# Side-chain swaps in a nanobody against an XRE family regulator

The target is a bacterial XRE family transcriptional regulator: MTNERYTNVWDAIEGQPAEAGNMKLRSELMIALKQRIAQLELSQARAAQRLGVAQPRVSDLLRGKINLFGLDALANMAAAVGLRVDLSRCTHPHDA

The starting nanobody, numbered sequentially along its chain: QVQLQESGGGLVQAGGSLRLSCAASGSISNIYWMGWYRQAPGKQRELVAAIDTDGDTDYANSVKGRFTISRDNAANTVYLQMNSLKPEDTAVYYCNVTTGYYGSDDYQYWGQGTQVTVSS

Predicted complex (target, then binder):
């Protein structure tokens, strides 16, 4: 974990009010988590075990219930499933 | 701290019904999900049913259509109505609640478990 970095979500919040930036960041982390769970082909039970959360928490995540997830909870979940940022490509700007 | 009081287990013939209850007390202001897991001998504990404060439910596929979860928020009590019971439903059933949902600390609390035995 310490050798890896998450996606460059800080660029996504630039130029927004703090509350709107927080919401956007949480939304992007939730999308990334859903994609990671699908990539790893985890059942909800296995995803819960991997994420260190109760299984219904995974259901809330997959249902997109953003108001139930704080940023620190999402960051911990991201770390648990190996979400990282590829520094060799940086997030500004990406090829079209 | 959350304390859970379970009741309603027992021995029943296949095709019969049981109703499980679980009342939560203590530091209950942050309870979000309430529900039931079960563990049969030689198997891993599995989610049976859960219900949140908004009434959204999750059921294991093996119990859909036979089990119904409901919740009395004023009494902080969750109920599992188990109909059309089968021998494969035999297990220890554990009440479970989760708290602290929005923040970084998701706590789970577990009941002591109640035995459900379905005879063929």
């Amino acid at each position: 974990m310490t050798n890896e970095r998450y996606t460059n979500v800080w660029d996504a919040i630039e130029g927004q009010p703090a509350e709107a930036g927080n919401m956007k960041l949480r939304s992007e982390l939730m999308i990334a988590l859903k994609q990671r769970i699908a990539q790893l082909e985890l059942s909800q039970a296995r995803a819960a075990q991997r994420l260190g959360v109760a299984q219904p928490r995974v259901s809330d995540l997959l249902r997109g219930k953003i108001n139930l997830f704080g940023l620190d909870a999402l960051a911990n979940m991201a770390a648990a499933v190996g979400l990282r940022v590829d520094l060799s490509r940086c997030t500004h700007p990406h090829d079209a | 701290q959350v304390q859970l009081q379970e009741s309603g287990g027992g021995l029943v013939q296949a095709g019969g019904s049981l109703r499980l209850s679980c009342a939560a007390s203590g530091s209950i202001s942050n309870i979000y999900w309430m529900g039931w897991y079960r563990q049969a001998p030689g198997k891993q504990r599995e989610l049976v049913a859960a219900i949140d404060t908004d009434g959204d439910t999750d059921y294991a596929n093996s119990v859909k259509g036979r089990f119904t979860i409901s919740r009395d928020n004023a009494a902080n009590t969750v109920y599992l109505q188990m109909n059309s019971l089968k021998p494969e439903d035999t297990a220890v059933y554990y009440c479970n609640v989760t708290t602290g949902y929005y923040g970084s600390d998701d706590y789970q609390y577990w009941g002591q478990g109640t035995q459900v035995t379905v005879s063929s």

All structures and binding effects here are computed, not measured.

## D56N

Should D56N be considered a gain-of-binding variant? No, predicted binding is about level, so the starting design remains the template. This CDR2 aspartate forms a salt bridge with target K65, which neutral asparagine only grazes. The binder's D54 picks up that bridge, which may cushion the loss.

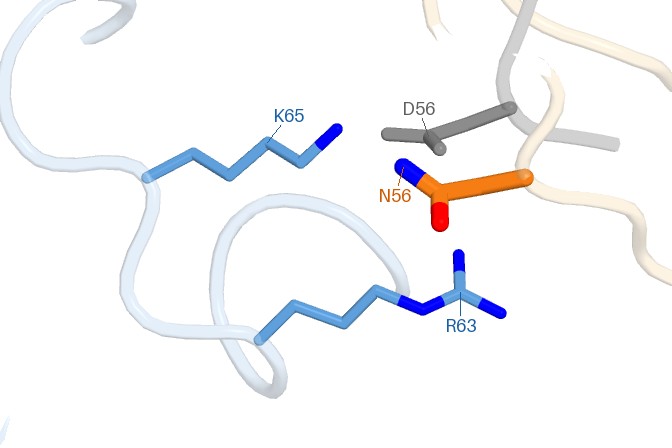
D56N beside target R63 and K65, with the old side chain gray, the new one orange and target residues blue. Throughout, dashed lines are the polar contacts of just the one model drawn; some don't hold up in repeat predictions, and the text doesn't count them.

## D106K

Does the D106K variant hold the target more tightly? Seemingly not; its modelled grip loosens. In CDR3, D106 packs against target R57 and pairs with its charge. Lysine yields no reliable pose, plausibly because it sets one positive charge against another.

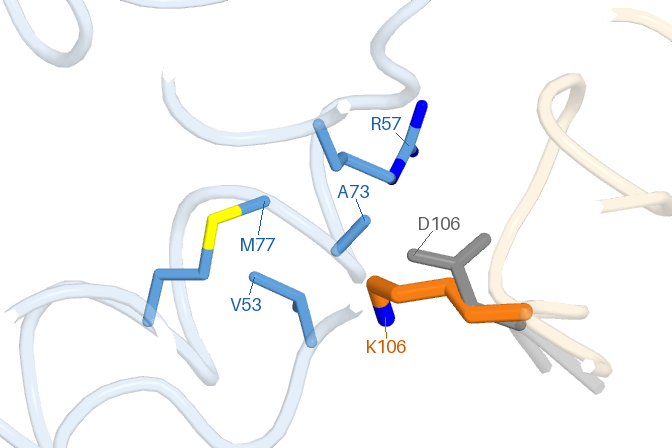
D106K with target V53, R57, A73 and M77.

## Y32F

Does Y32F enhance binding? No, it is predicted to reduce it. This CDR1 tyrosine rests against target L68. Phenylalanine keeps the ring and drops the hydroxyl, and the complex no longer settles into a convincing arrangement. The site may need a polar group.

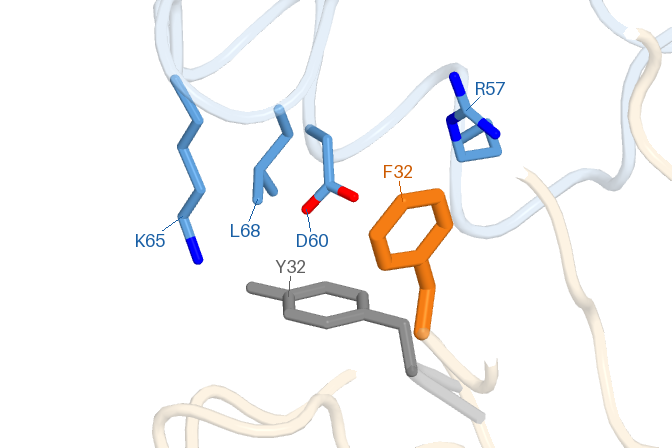
Y32F with target R57, D60, K65 and L68.

## Y101H

Would you expect Y101H to help the binder engage? No, computed engagement hardly changes. Y101 in CDR3 lies against target R57, D60 and L68 and hydrogen-bonds to D60. The smaller histidine keeps only a backbone hydrogen bond to target R57. The contacts don't explain why this costs so little, and tyrosine stays.

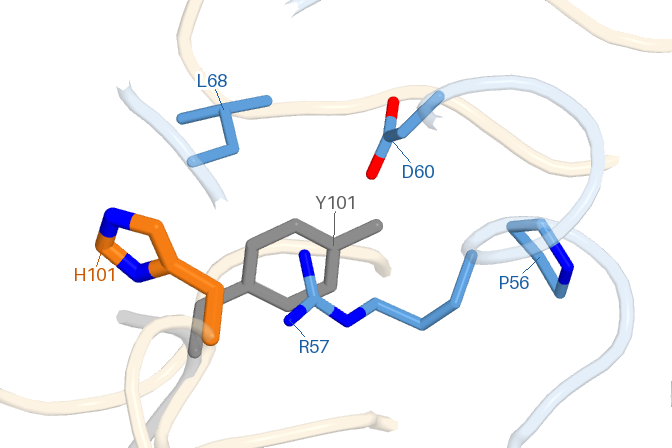
Y101H with target P56, R57, D60 and L68.

## T57Q

Does T57Q count as a gain in binding? Yes, a gain is predicted, and this becomes the template. Threonine and glutamine at this CDR2 position make the same backbone hydrogen bond to target R63. The neighbouring binder residue D56 now packs against that arginine, so the benefit may be indirect.

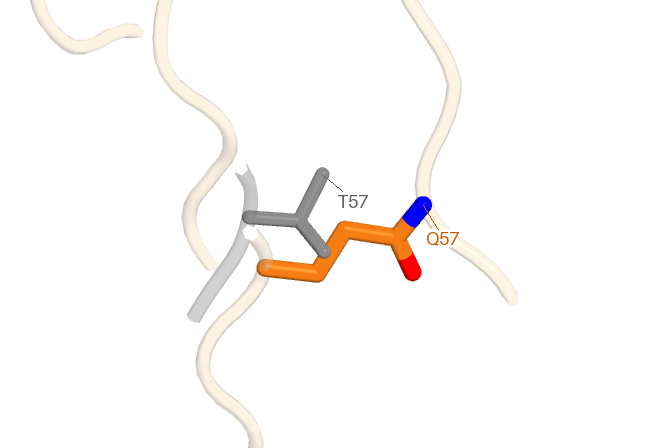
T57Q, with no target residue near enough to draw.

## Y32R

Does Y32R tighten the hold? Seemingly yes, the modelled grip improves, and the swap joins the template. Arginine preserves CDR1's packing against target L68, though it trades the tyrosine's hydrogen bond to target K65 for a nearby like charge. Binder Y102 also gains contact with L68. These changes don't clearly account for the improvement.

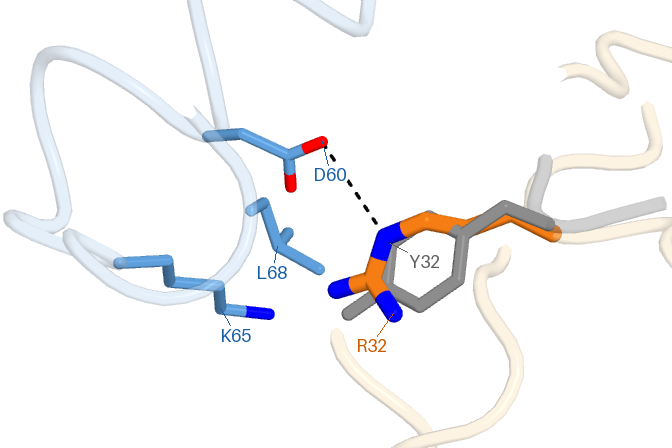
Y32R with target D60, K65 and L68.

## R32F, S104F and D106W

Do R32F, S104F and D106W together enhance binding? No, predicted binding falls sharply. In the template, CDR1's R32 leans on target L68, while CDR3's S104 and D106 just brush target D72 and R57, respectively. With all three aromatic, no dependable pose emerges. Bulky rings may suit this charged surface poorly, but no single swap can be blamed.

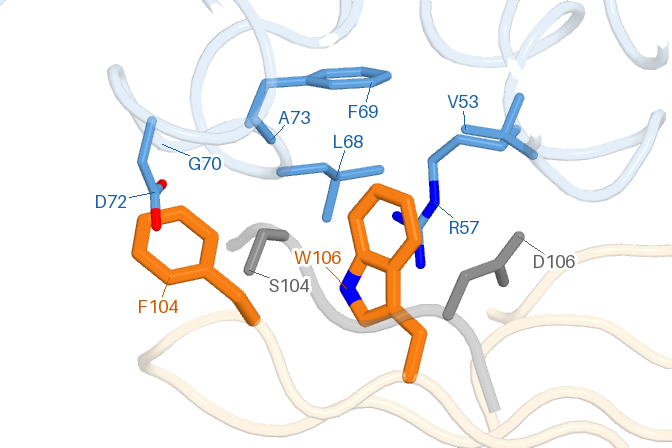
D106W and S104F laid onto the earlier pose, near target residues including R57, L68, F69 and D72.

## D106E

Would you expect D106E to aid engagement? Yes, it is predicted to help, and it enters the template. The CDR3 aspartate scarcely reaches target R57. Glutamate packs against target R57 and A54 and hydrogen-bonds to the A54 backbone. Its extra carbon probably supplies reach while keeping a charge that suits the arginine.

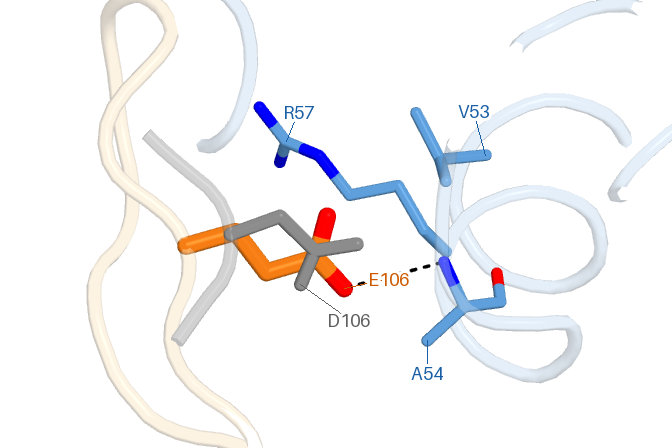
D106E with target V53, A54 and R57.

## W33Y, T98M and Y102Q

Is combining W33Y, T98M and Y102Q a gain for binding? No, it computes as a loss. In CDR1, tyrosine keeps the tryptophan's contacts with target P56 and D60 but loses S59. In CDR3, methionine packs against target A54 as binder Q108 lets go of it. Q102 gives up the tyrosine's backbone bond to target L68 and its packing on F69 and G70. The swaps' separate effects are unknown.

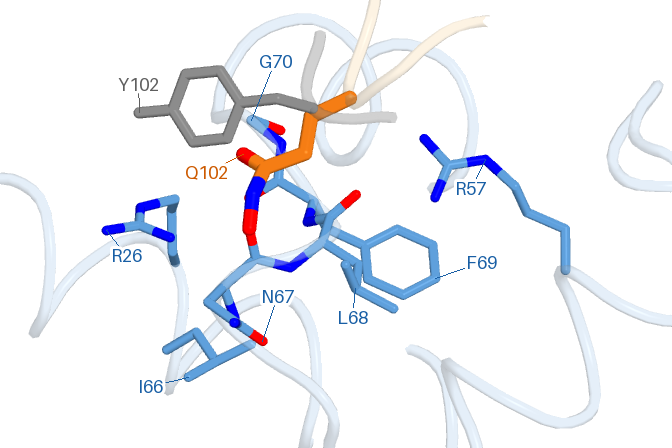
Y102Q with target residues including N67, L68, F69 and G70.

## D58E

Does the D58E variant grip more tightly? Apparently not; the predicted hold weakens. D58 in CDR2 hydrogen-bonds to target S59 and forms a salt bridge with target R63. Glutamate keeps both and adds packing on S59, so the contacts don't explain the decline. Perhaps the longer chain fits less comfortably.

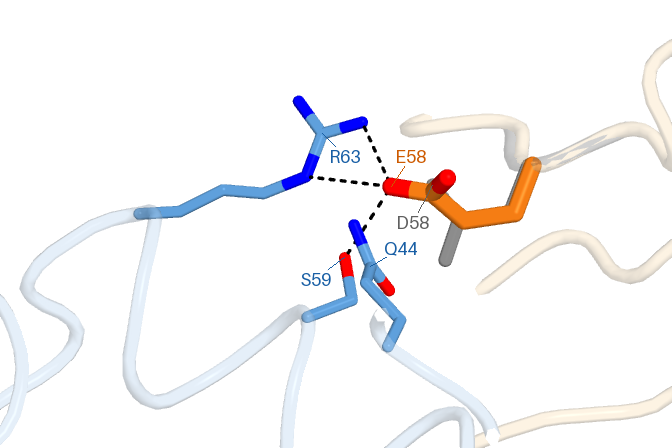
D58E with target Q44, S59 and R63.

## D58N

Does D58N enhance binding? No, a large drop is predicted. Asparagine is about the size of aspartate but uncharged. It loses both the bridge to target R63 and the hydrogen bond to S59, only skimming target Q44 and S59. Together with the previous step, this suggests that both charge and length matter here.

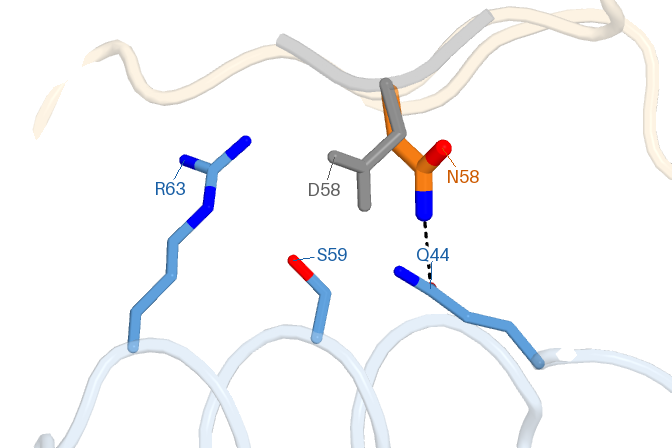
D58N with target Q44, S59 and R63.

## R32Q

Should R32Q help the binder engage? No, it is expected to hinder. In the current template, CDR1's R32 forms a salt bridge with target D60 as well as packing against L68. Glutamine has no charge for the bridge and hardly meets L68, while binder W33 slips off target S59. That double role may be the arginine's advantage.

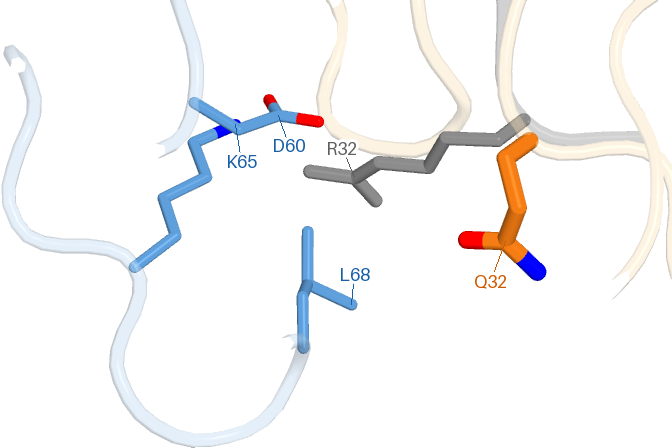
R32Q with target D60, K65 and L68.

## R32Y, T98I and E106D

Should the variant with R32Y, T98I and E106D be considered a gain? No, it loses predicted binding. Tyrosine in CDR1 exchanges the bridge to target D60 for a hydrogen bond to K65. In CDR3, isoleucine packs on target P56, while aspartate bridges to target R57 but lacks glutamate's contacts with A54. Undoing two earlier gains probably contributes, leaving T98I's own effect unclear.

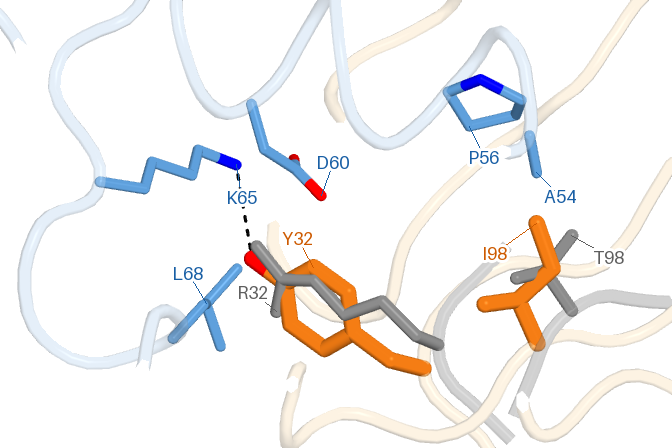
R32Y and T98I with target A54, P56, D60, K65 and L68.

## Y102N

Does Y102N give a firmer hold? Seemingly not; the modelled grip stays similar, and the template is unchanged. The CDR3 tyrosine packs against target F69 and G70 and makes a backbone bond with L68. Asparagine makes no lasting contact, which suggests those interactions are dispensable.

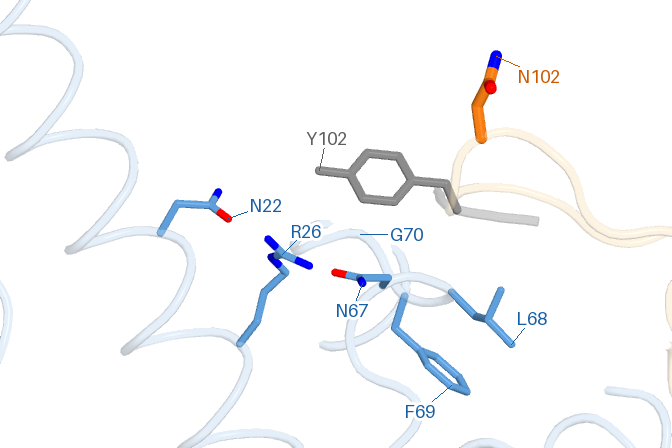
Y102N with target residues including N67, L68, F69 and G70.

## R32N

Does R32N improve binding? No, computed binding declines. Asparagine in CDR1 hydrogen-bonds to target D60, but the salt bridge and the packing against L68 are gone. Binder W33 again loses target S59. A short, neutral side chain seems to cover only part of arginine's job.

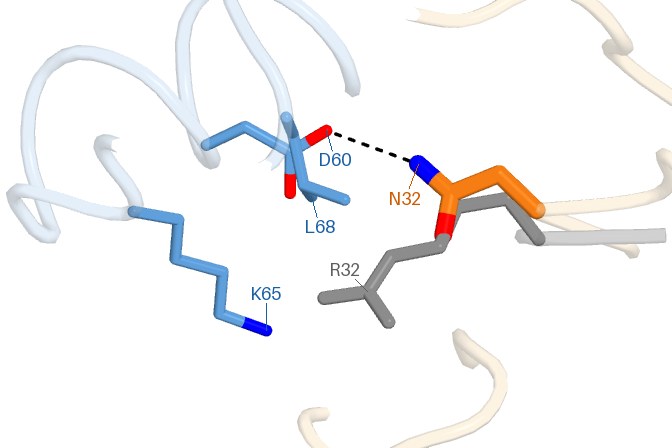
R32N with target D60, K65 and L68.

## D52N, Y102D and S104P

Would you expect D52N, Y102D and S104P together to help engagement? Yes, they are predicted to help, and all three enter the template. In CDR2, D52 bridges to target K65 but sits close to the like-charged target D60. Asparagine removes both the bridge and the repulsion.

In CDR3, D102 and P104 make no stable target contacts, giving up the tyrosine's interactions and the serine's hydrogen bond to target N76. Meanwhile, binder W33 gains a hydrogen bond to the backbone of target P56, and binder Y101 packs against D60. Easing the repulsion could explain the gain, but no variant isolates it.

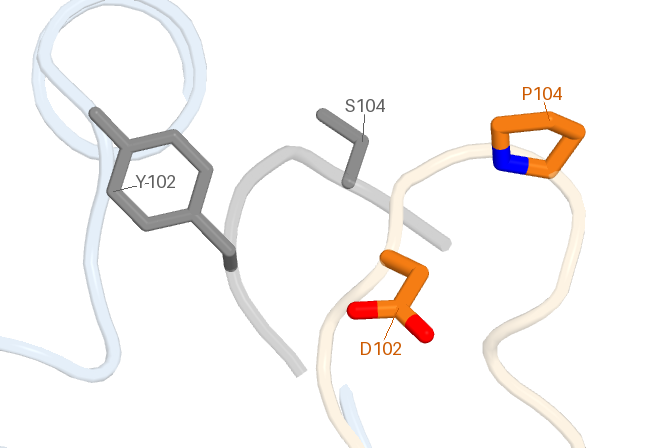
Y102D and S104P, with the old binder laid onto the new pose and no target residue near enough to draw.

## D58Y

Is D58Y a gain-of-binding variant? No, the predicted loss is large. The CDR2 aspartate bonds to target S59 and R63, whereas tyrosine yields no trustworthy pose. A large neutral ring is probably a poor substitute where a compact acid fits.

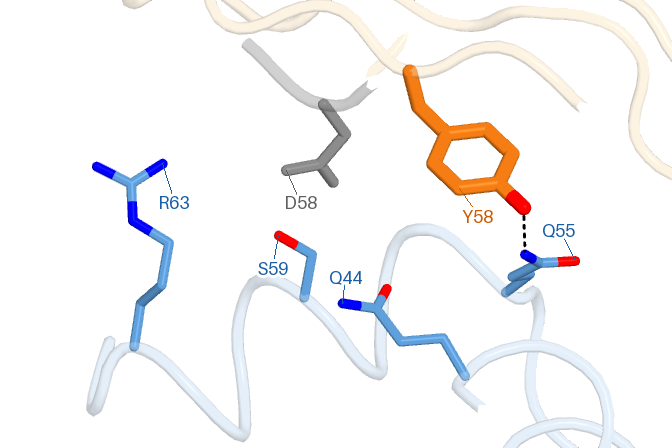
D58Y with target Q44, Q55, S59 and R63.

## R32H

Does the R32H variant hold on more tightly? Seemingly not; its computed grip slackens. Histidine keeps CDR1 against target L68 and hydrogen-bonds to D60, but the salt bridge disappears, as does binder Y101's packing on D60. Being shorter and mostly neutral, histidine probably complements that aspartate less well.

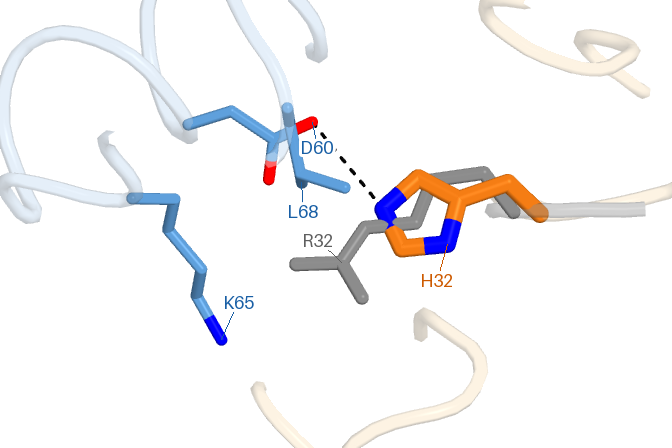
R32H with target D60, K65 and L68.

## What this target wants

The best design carries Y32R, D52N, T57Q, Y102D, S104P and D106E: QVQLQESGGGLVQAGGSLRLSCAASGSISNIRWMGWYRQAPGKQRELVAAINTDGDQDYANSVKGRFTISRDNAANTVYLQMNSLKPEDTAVYYCNVTTGYDGPDEYQYWGQGTQVTVSS

It is predicted to bind far better than the start, with moderate confidence in the modelled interface.

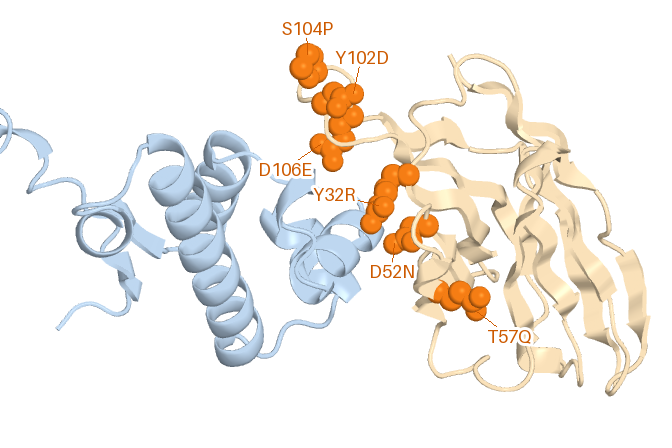
The final complex, with the target pale blue, the binder pale orange and side chains that differ from the start as orange spheres.

The predictions favor acids facing the target's positive residues. Binder position 58 wants aspartate, which engages target S59 and R63. Position 106 does best with glutamate, which in the final design bridges to target R57. Binder D54 and D56 both pair with target K65, and D56 also pairs with R63, the residue bonded by the backbone of binder Q57.

Around target D60, the predictions favor arginine at binder position 32, where it pairs with that acid and packs against L68. The binder's aromatic W33 and Y101 also pack on and hydrogen-bond to D60, although histidine is tolerated at 101. At the edges, binder L47 and Q108 rest on target Q55 and A54, respectively. Neutral N52 is favored as part of a group with D102 and P104, and those two positions appear not to need target contact.

The predictions argue against lengthening or neutralizing the acid at binder position 58, placing lysine at 106, replacing the arginine at 32, or making 32, 104 and 106 aromatic all at once.